# Editing an antibody Fv against ribosomal protein uL23

A phenylalanine near the C terminus of the target offers an antibody an aromatic ring set among acidic residues. The target is the large ribosomal subunit protein uL23 from Geobacter metallireducens, and the site also includes a tyrosine near the N terminus and lysines around the end of a helix.

Target sequence: MNIYDILKKPLVTEKTTLEKDAKNVISFEVDRSANKIEIKNAVEKLFKVEVSEVNTVNVAGKLKRVGRHYGKRSNWKKAYVTLKEGNNVDFFEI

Starting Fv: VH: QITLKESGPTLVKPTQTLTLTCTFSGFSLDYFHGGLSWIRQPPGKALEWLALINYKGRSRNNPSLKSRLTVTKDTSKNQVVLTMTNMDPVDTATYYCARLDRFMGDDYWGQGTLVTVSS VL: DIQMTQSPSSLSTSVGDRVTITCRASQGIRKFLAWYQQKPGKAPKLLIYEASTLQSGVASRFSGSGSGTDFTFTISSLQPEDVATYFCQQDYRSPYTFGQGTKLEIK

The predicted pose of the binder on its target:
């Protein structure tokens, strides 16, 4: 898988900002088919940082009204990427 | 096949504003996160990186040129535009646009355009 | 800014000789160094990226090594078509600075 296809967008919320500041963990929406090794490689090459750990979780899509019916948004994958000490990520490239 | 080509004036007078356009094909900047770079080379001298514009249209400029540089994109035309204000004879150089993809091991450069700044 | 100092500034040697060019960064750049070849009137051509990885289609006589601040570029056996100027560039942190170049000539 092309490294440009793996990382979809950074996830910036109050919770993820606290995790970044406290634990040096950054969060991404990633391609559903990407594995931890592919995610680690993509982050390391794209941001030129060293990654110590990657954790992923599948997130259920929310229900959405579509006309007179309810549809479900697609499930998506979230990655938690822990950086080695002394590394930081500039989101300019995402 | 990926190609890039620089276009714009070849002669500019001191104090004037230079506008160069990079026209590219074979990829969409909206989907290439590595972005496009502007790089210049004065005759017989070292290359100088000027700026990088990313897929969102944000630029990272060489601080040595401060606010003289503006880089914008027009994705519908497959173009990136460099604007450099207050030109001086020391800015005489060949200007390149380039797509540098070191993650995939691919670099793509335009042929360059020589811009002479002279009274 | 990270300064790149390249040595020597020019070199004249014979076909078949081993050529060594060095590049020193003013601060650590890990392995994020590239080597370019530039012939007169042409855009630079990438030979090596990430210090030691040979670009596809580049002859195996070219090689690179190093990490941190000290980097070496080698041509194992100089060929006539290798007459050019060679540049290093760090792509670790912006501005992505270049060395001043090494002009390589054949005696």
């Amino acid at each position: 898988m092309n490294i440009y296809d793996i990382l979809k967008k950074p996830l910036v919320t109050e919770k993820t900002t606290l995790e970044k500041d406290a634990k040096n963990v950054i969060s991404f929406e990633v391609d559903r088919s990407a594995n931890k090794i592919e995610i680690k490689n993509a982050v390391e090459k794209l941001f030129k940082v060293e990654v110590s750990e990657v954790n992923t979780v599948n997130v259920a899509g929310k229900l959405k009204r579509v006309g007179r019916h309810y549809g479900k948004r697609s499930n998506w994958k979230k990655a938690y990427v822990t950086l080695k000490e002394g590394n930081n990520v500039d989101f300019f490239e995402i | 096949q990926i190609t890039l080509k620089e276009s714009g004036p070849t002669l500019v007078k001191p104090t004037q504003t230079l506008t160069l356009t990079c026209t590219f094909s074979g990829f969409s900047l909206d989907y290439f996160h590595g972005g496009l770079s502007w790089i210049r080379q004065p005759p017989g001298k070292a290359l100088e990186w000027l700026a990088l514009i990313n897929y969102k249209g944000r630029s990272r400029n060489n601080p040595s040129l401060k606010s003289r540089l503006t880089v914008t994109k027009d994705t519908s035309k497959n173009q990136v535009v460099l604007t450099m204000t207050n030109m001086d004879p020391v800015d005489t150089a060949t200007y390149y646009c380039a797509r540098l993809d070191r993650f995939m091991g691919d670099d793509y450069w335009g042929q360059g355009t020589l811009v002479t700044v002279s009274s | 800014d990270i300064q790149m100092t390249q040595s020597p500034s020019s070199l004249s040697t014979s076909v078949g000789d081993r050529v060594t060019i060095t590049c020193r960064a003013s601060q650590g750049i890990r392995k994020f160094l590239a080597w370019y070849q530039q012939k007169p009137g042409k855009a630079p051509k990438l030979l090596i990226y990430e210090a030691s990885t040979l670009q596809s289609g580049v002859a195996s006589r070219f090689s690179g090594s190093g990490s941190g601040t000290d980097f070496t570029f080698t041509i194992s056996s100089l060929q006539p078509e290798d007459v050019a100027t060679y540049f290093c560039q760090q792509d670790y942190r912006s501005p992505y600075t270049f060395g001043q170049g090494t002009k390589l000539e054949i005696k």

Every structure and outcome here is computed, not measured, with each effect judged by comparing predicted interfaces. HC and LC mark the antibody's heavy and light chains, numbered sequentially rather than by an antibody scheme. Each variant is compared with the reference, the best design up to that point.

In the starting model, CDR-H2 lies along target F92 and I94, while HC F103 rests against target I3, Y4, K45, L46 and K48. LC D91 and LC E50 form salt bridges with target K48 and K45, respectively.

## Variant 1: HC S59D/R60Q and LC Y96F

With HC S59D/R60Q and LC Y96F, predicted binding is essentially unchanged. HC Q60 lacks the arginine's salt bridge to target D90 but still leans on target F92, suggesting that this bridge is dispensable. HC 59 only grazes target F92 before and after, and LC 96 makes no steady contact. The start remains the reference.

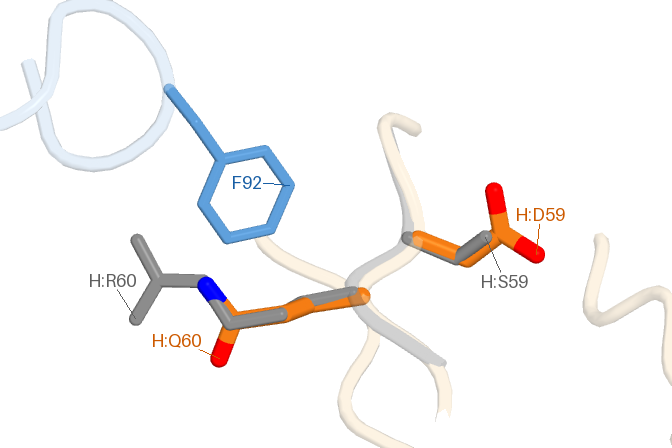
HC R60Q and S59D near target F92, with old side chains gray, new ones orange and target residues blue. Dashes in these pictures mark polar contacts in a single prediction; a bond that most other predictions lack is treated as absent in the text.

## Variant 2: HC F32V and LC Y92P

HC F32V with LC Y92P makes predicted affinity fall sharply. In the reference, HC F32 brushes target Y4 and LC Y92 lies against target K48. The variant cannot be placed reliably. Proline may distort CDR-L3, but its effect cannot be separated from the valine's.

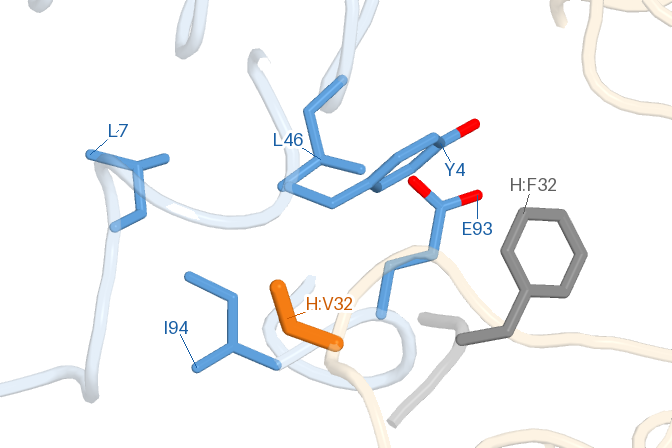
HC F32V, overlaid on the reference pose, with target Y4, L7, L46, E93 and I94.

## Variant 3: HC S59R and LC D91T

The pairing of HC S59R and LC D91T comes out far behind in the prediction. HC S59 hardly reaches the target, whereas LC D91 holds target K48 through a salt bridge and a backbone hydrogen bond. No dependable pose emerges, but a neutral threonine plausibly leaves that lysine without its countercharge.

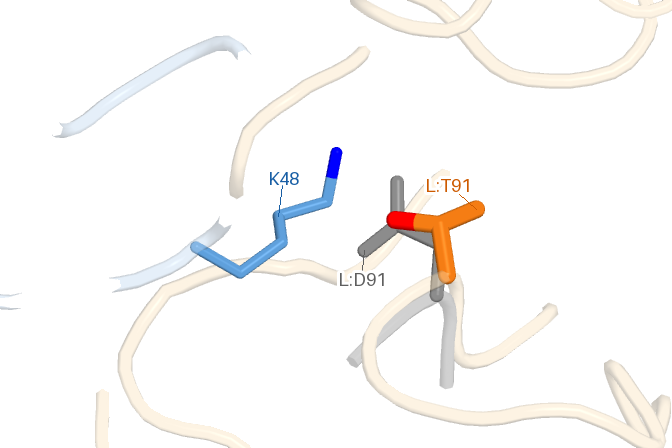
LC D91T beside target K48.

## Variant 4: HC N54Q/Y55F and LC R93Y

HC N54Q/Y55F with LC R93Y is expected to reduce affinity greatly. HC N54 and Y55 hydrogen-bond to the backbone of target F92 and I94, respectively, while LC R93 skims target F47 and K48. The new contacts are uncertain. Glutamine's extra length and phenylalanine's missing hydroxyl could each spoil the fit to that backbone.

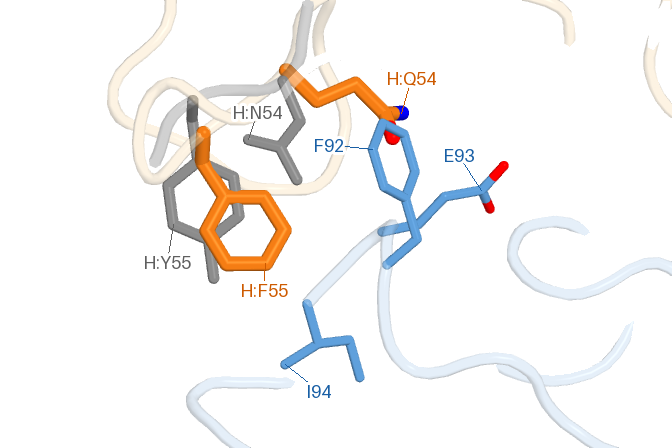
HC N54Q/Y55F, overlaid on the reference pose, with target F92, E93 and I94.

## Variant 5: HC R58W/F103W/M104H

With HC R58W/F103W/M104H, predicted affinity rises. Where HC R58 touches only target F92, the tryptophan in CDR-H2 spreads across target K8, K9, P10, F92 and I94. The pose shifts, and HC Y55, S59 and R60 gain hydrogen bonds to the target backbone, while HC N54 loses its own and LC E50 loses its salt bridge.

CDR-H3 gives up contact: HC W103 keeps only target I3 and K45, and HC H104 lacks the methionine's contact with target Y4. The broad ring of HC W58 is therefore the likeliest contributor, though it is not tested alone. This variant becomes the reference.

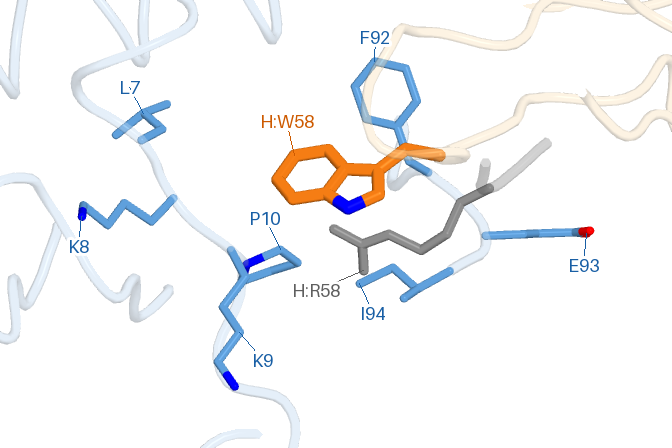
HC R58W in the new pose, with target residues including K8, K9, P10, F92 and I94.

## Variant 6: HC Y31K/W103F and LC S94R

HC Y31K/W103F plus LC S94R comes out ahead in the prediction. Phenylalanine at HC 103 regains target Y4 and L46. LC S94, hydrogen-bonded to target D90 in the reference, becomes an arginine that forms salt bridges with target D90 and E93. HC 31 stays off the target.

The pose shifts again, restoring HC L52 and N54 against target F92 and drawing HC W58 away from target K8 and K9. Better ring fit and charge pairing may both help. All these edits carry forward into the new reference.

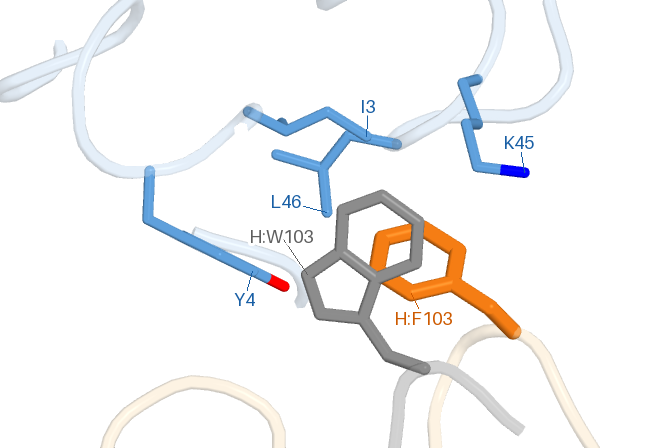
HC W103F in the new pose, among target I3, Y4, K45 and L46.

## Variant 7: HC Y55F/R60H and LC Y92P

After HC Y55F/R60H and LC Y92P, predicted binding is severely reduced. The replaced residues contact the target's I94 backbone, its D90 and F92, and its K48, respectively, and no trustworthy pose shows what remains. Since HC 60 accepts glutamine in variant 1, suspicion leans toward the other edits, each seen in an earlier setback.

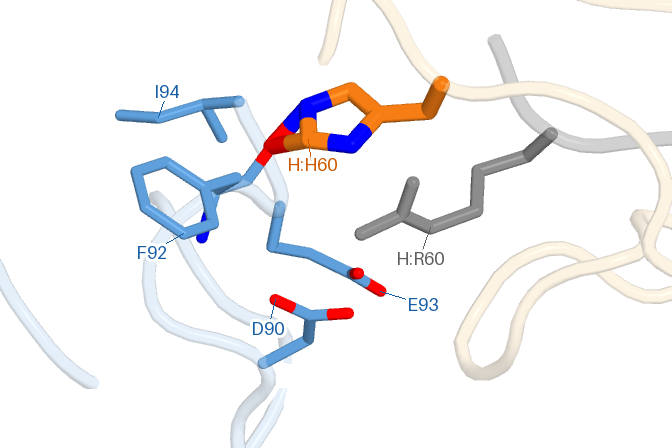
HC R60H with target D90, F92, E93 and I94.

## Variant 8: HC R102K and LC E50R/Y96L

Combining HC R102K with LC E50R/Y96L makes predicted affinity fall steeply. In the reference, HC R102 bonds to the backbone of target L46 and pairs with target E93, which LC Y96 just reaches. LC E50 pairs with target K45, so arginine there could turn attraction into repulsion. The modelled complex is too uncertain to confirm this.

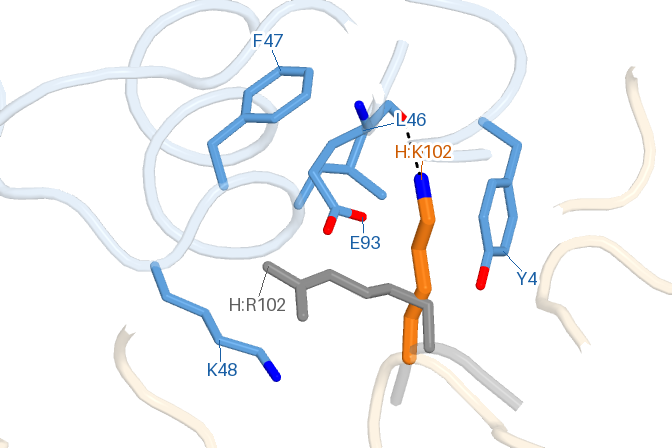
HC R102K with target Y4, L46, F47, K48 and E93.

## Variant 9: HC F103G and LC D91N/Y92Q

HC F103G with LC D91N/Y92Q comes out far behind in the prediction. Glycine removes the ring lying against target I3, Y4, K45 and L46, and the LC edits strip a negative charge and an aromatic surface from target K48. Any of these losses could explain why no convincing pose is found.

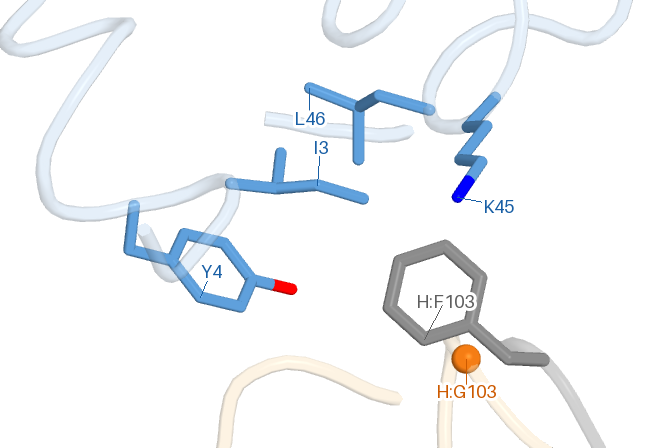
HC F103G among target I3, Y4, K45 and L46.

## Variant 10: HC R102K and LC R93D/Y96N

For HC R102K with LC R93D/Y96N, predicted binding is greatly reduced. HC K102 keeps the hydrogen bond to target L46 and the salt bridge to target E93, but loses packing against target K48 and E93. LC D93 lacks the arginine's bond to the backbone of target K48, LC N96 no longer grazes target E93, and LC R94 parts from target D90. The cost may lie in CDR-L3 as much as in the lysine.

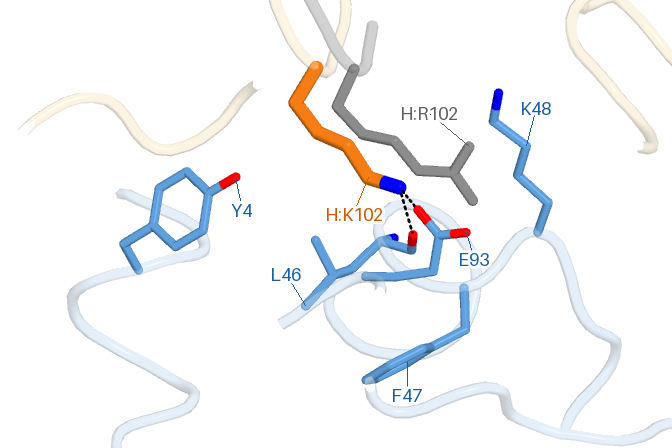
HC R102K near target L46, K48 and E93.

## Variant 11: HC H33K and LC R30F/Y92D

HC H33K and LC R30F/Y92D together are expected to reduce affinity sharply. HC H33 rests on target Y4 and LC Y92 on target K48, while LC R30 only skirts target K48, V49 and E50 in this reference. Trading packed rings for charged groups may be the problem, although the variant's placement is unresolved.

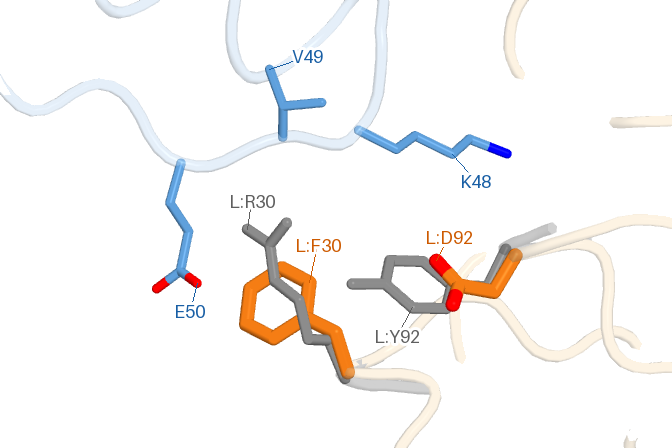
LC R30F/Y92D, overlaid on the reference pose, with target K48, V49 and E50.

## Variant 12: HC F103W and LC R30G

With HC F103W and LC R30G, predicted affinity falls a long way. HC W103 loses target I3, and LC G30 has no steady contact. Neighbouring HC R102 loses its bond to the backbone of target L46, although HC F32 gains target K9, P10 and L46. As in variant 5, tryptophan covers less of this patch than phenylalanine. That variant comes out ahead, however, so the context or the glycine may also matter here.

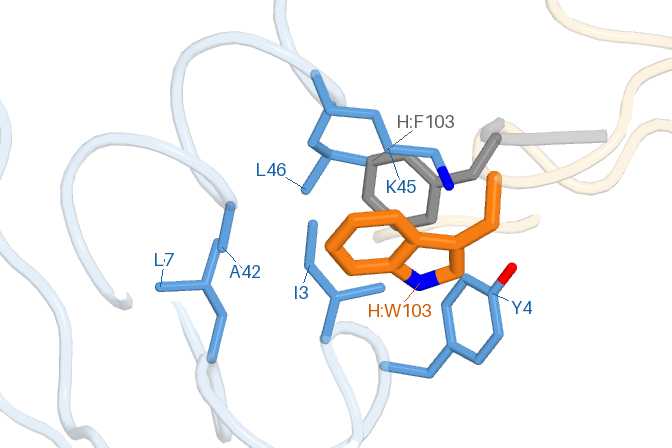
HC F103W in the new pose, with target I3, Y4, L7, A42, K45 and L46.

## Variant 13: HC F32I/G34V

HC F32I/G34V, in CDR-H1, is expected to enhance affinity. HC F32 has no steady contact in the reference, but isoleucine settles against target P10, L46 and I94, a nonpolar cluster suited to a branched aliphatic side chain. HC 34 remains off the target, though valine could influence the loop's shape.

HC Y55 gains packing on target I94 and HC D101 engages target Y4, while the salt bridge from HC R60 to target D90 disappears. HC R102 also leaves the like-charged target K48. Both edits are kept in the new reference.

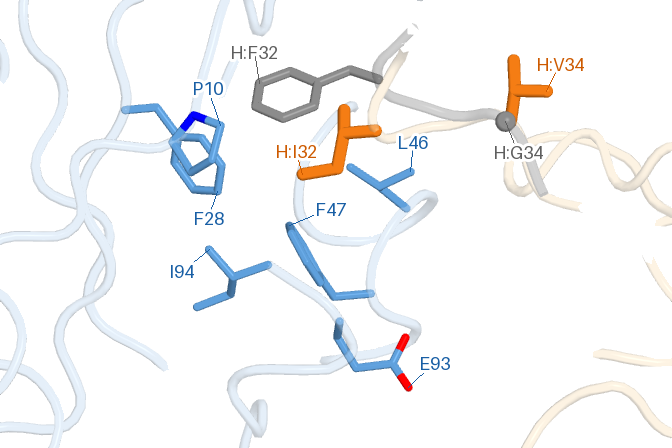
HC F32I/G34V in the new pose, with target P10, F28, L46, F47, E93 and I94.

## Variant 14: HC L52P/D101N and LC R30K

HC L52P/D101N with LC R30K comes out behind in the prediction. HC P52 loses target F92, and HC N101 only brushes target Y4, without the aspartate's hydrogen bond. LC K30 trades a bond to the backbone of target K48 for a salt bridge with target E50. HC I32 also slips off target P10 and I94. The new charge pair apparently cannot offset these losses.

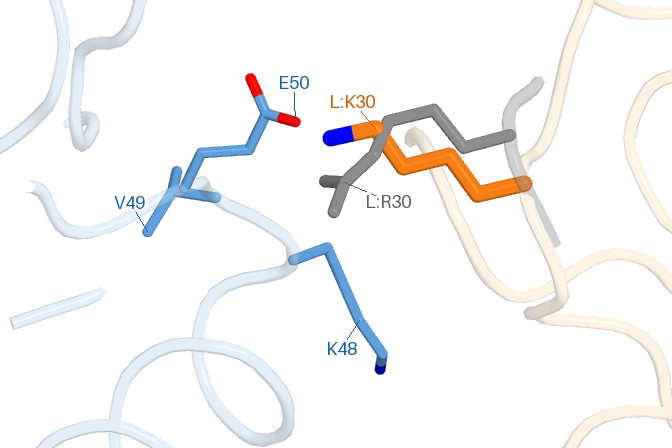
LC R30K beside target K48, V49 and E50.

## Variant 15: HC H33V/R102L and LC R94T

With HC H33V/R102L and LC R94T, predicted binding is strongly reduced. HC V33 still touches target Y4. HC L102 keeps its packing on target L46 but loses the backbone hydrogen bonds and the salt bridge to target E93, while LC T94 gives up target D90, F92 and E93. Removing these arginines probably leaves the acidic C-terminal segment poorly held, and CDR-H2 loses hydrogen bonds there too.

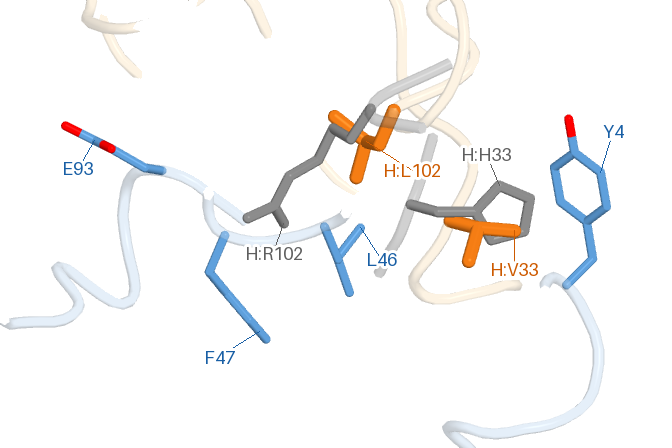
HC H33V/R102L with target Y4, L46, F47 and E93.

## Variant 16: HC N54F/R60M

HC N54F/R60M makes predicted affinity fall steeply. Both positions lose target F92, as does HC L52, and the hydrogen bonds from HC 54 and 55 to the target backbone vanish. More hydrophobic side chains do not guarantee better packing on an aromatic residue. Together with variant 4, this suggests that HC 54 needs a compact polar group.

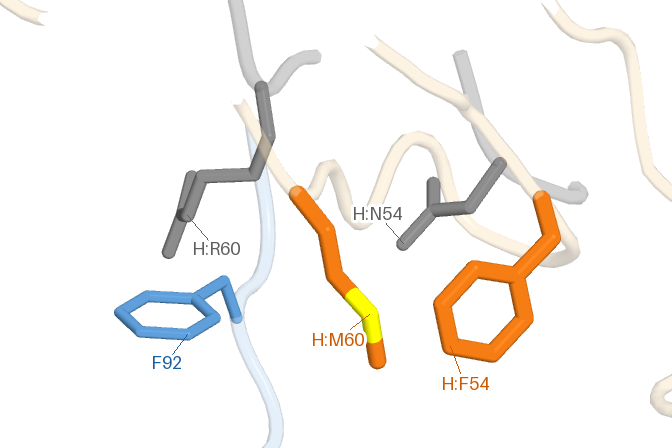
HC N54F/R60M near target F92.

## Variant 17: HC W58F and LC R30F

HC W58F with LC R30F comes out far behind in the prediction. The smaller ring at HC 58 keeps target F92 but loses target F91, whose backbone also parts from HC K56. LC F30 lacks the arginine's bond to the backbone of target K48 and scarcely meets target E50. Either edit could be responsible, and the reference stands.

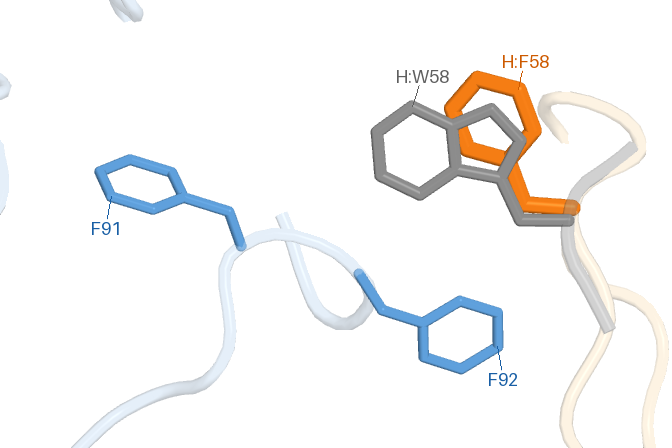
HC W58F beside target F91 and F92.

## The resulting design

The best design is variant 13, which comes out far ahead of the start in the prediction and has a confidently modelled interface. It carries HC Y31K/F32I/G34V/R58W/M104H and LC S94R, with HC 103 back at its original phenylalanine.

Final Fv: VH: QITLKESGPTLVKPTQTLTLTCTFSGFSLDKIHVGLSWIRQPPGKALEWLALINYKGWSRNNPSLKSRLTVTKDTSKNQVVLTMTNMDPVDTATYYCARLDRFHGDDYWGQGTLVTVSS VL: DIQMTQSPSSLSTSVGDRVTITCRASQGIRKFLAWYQQKPGKAPKLLIYEASTLQSGVASRFSGSGSGTDFTFTISSLQPEDVATYFCQQDYRRPYTFGQGTKLEIK

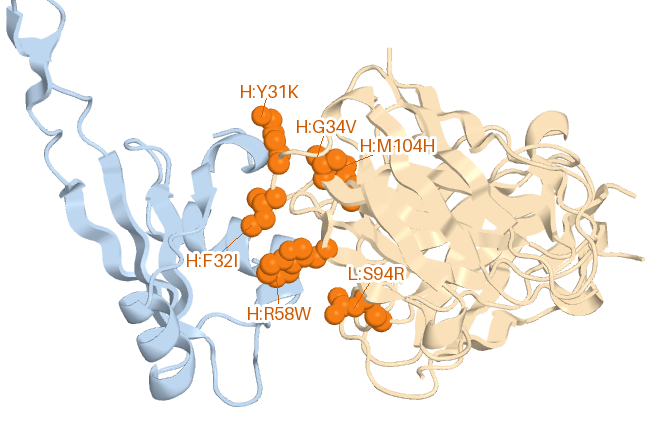
The whole final complex, with the target pale blue, the antibody pale orange and side chains that differ from the start as orange spheres.

## What this target wants from a binder

Because every variant combines edits, preferences at single positions are inferences. The predictions favor nonpolar side chains matched in size to each patch: tryptophan at HC 58 against target F91 and F92, leucine at HC 52 on target F92, and isoleucine at HC 32 against target P10, L46 and I94. Phenylalanine at HC 103 spans target I3, Y4, A42, K45 and L46.

They also favor polar groups that meet the target's backbone, notably HC N54, Y55 and K56 along the C terminus and LC R30 at target K48. HC D101 and H104 hydrogen-bond to target Y4 in the final model. Charges are best matched locally, with acids at LC 50 and 91 for target K45 and K48, and arginines at HC 102 and LC 94 for the acidic stretch of target D90 and E93. The salt bridge from HC R60 appears optional.

The predictions argue against neutralizing or reversing those paired charges, enlarging HC 54, dropping the hydroxyl of HC Y55, removing the ring at HC 103 or LC 92, and putting proline at contact positions.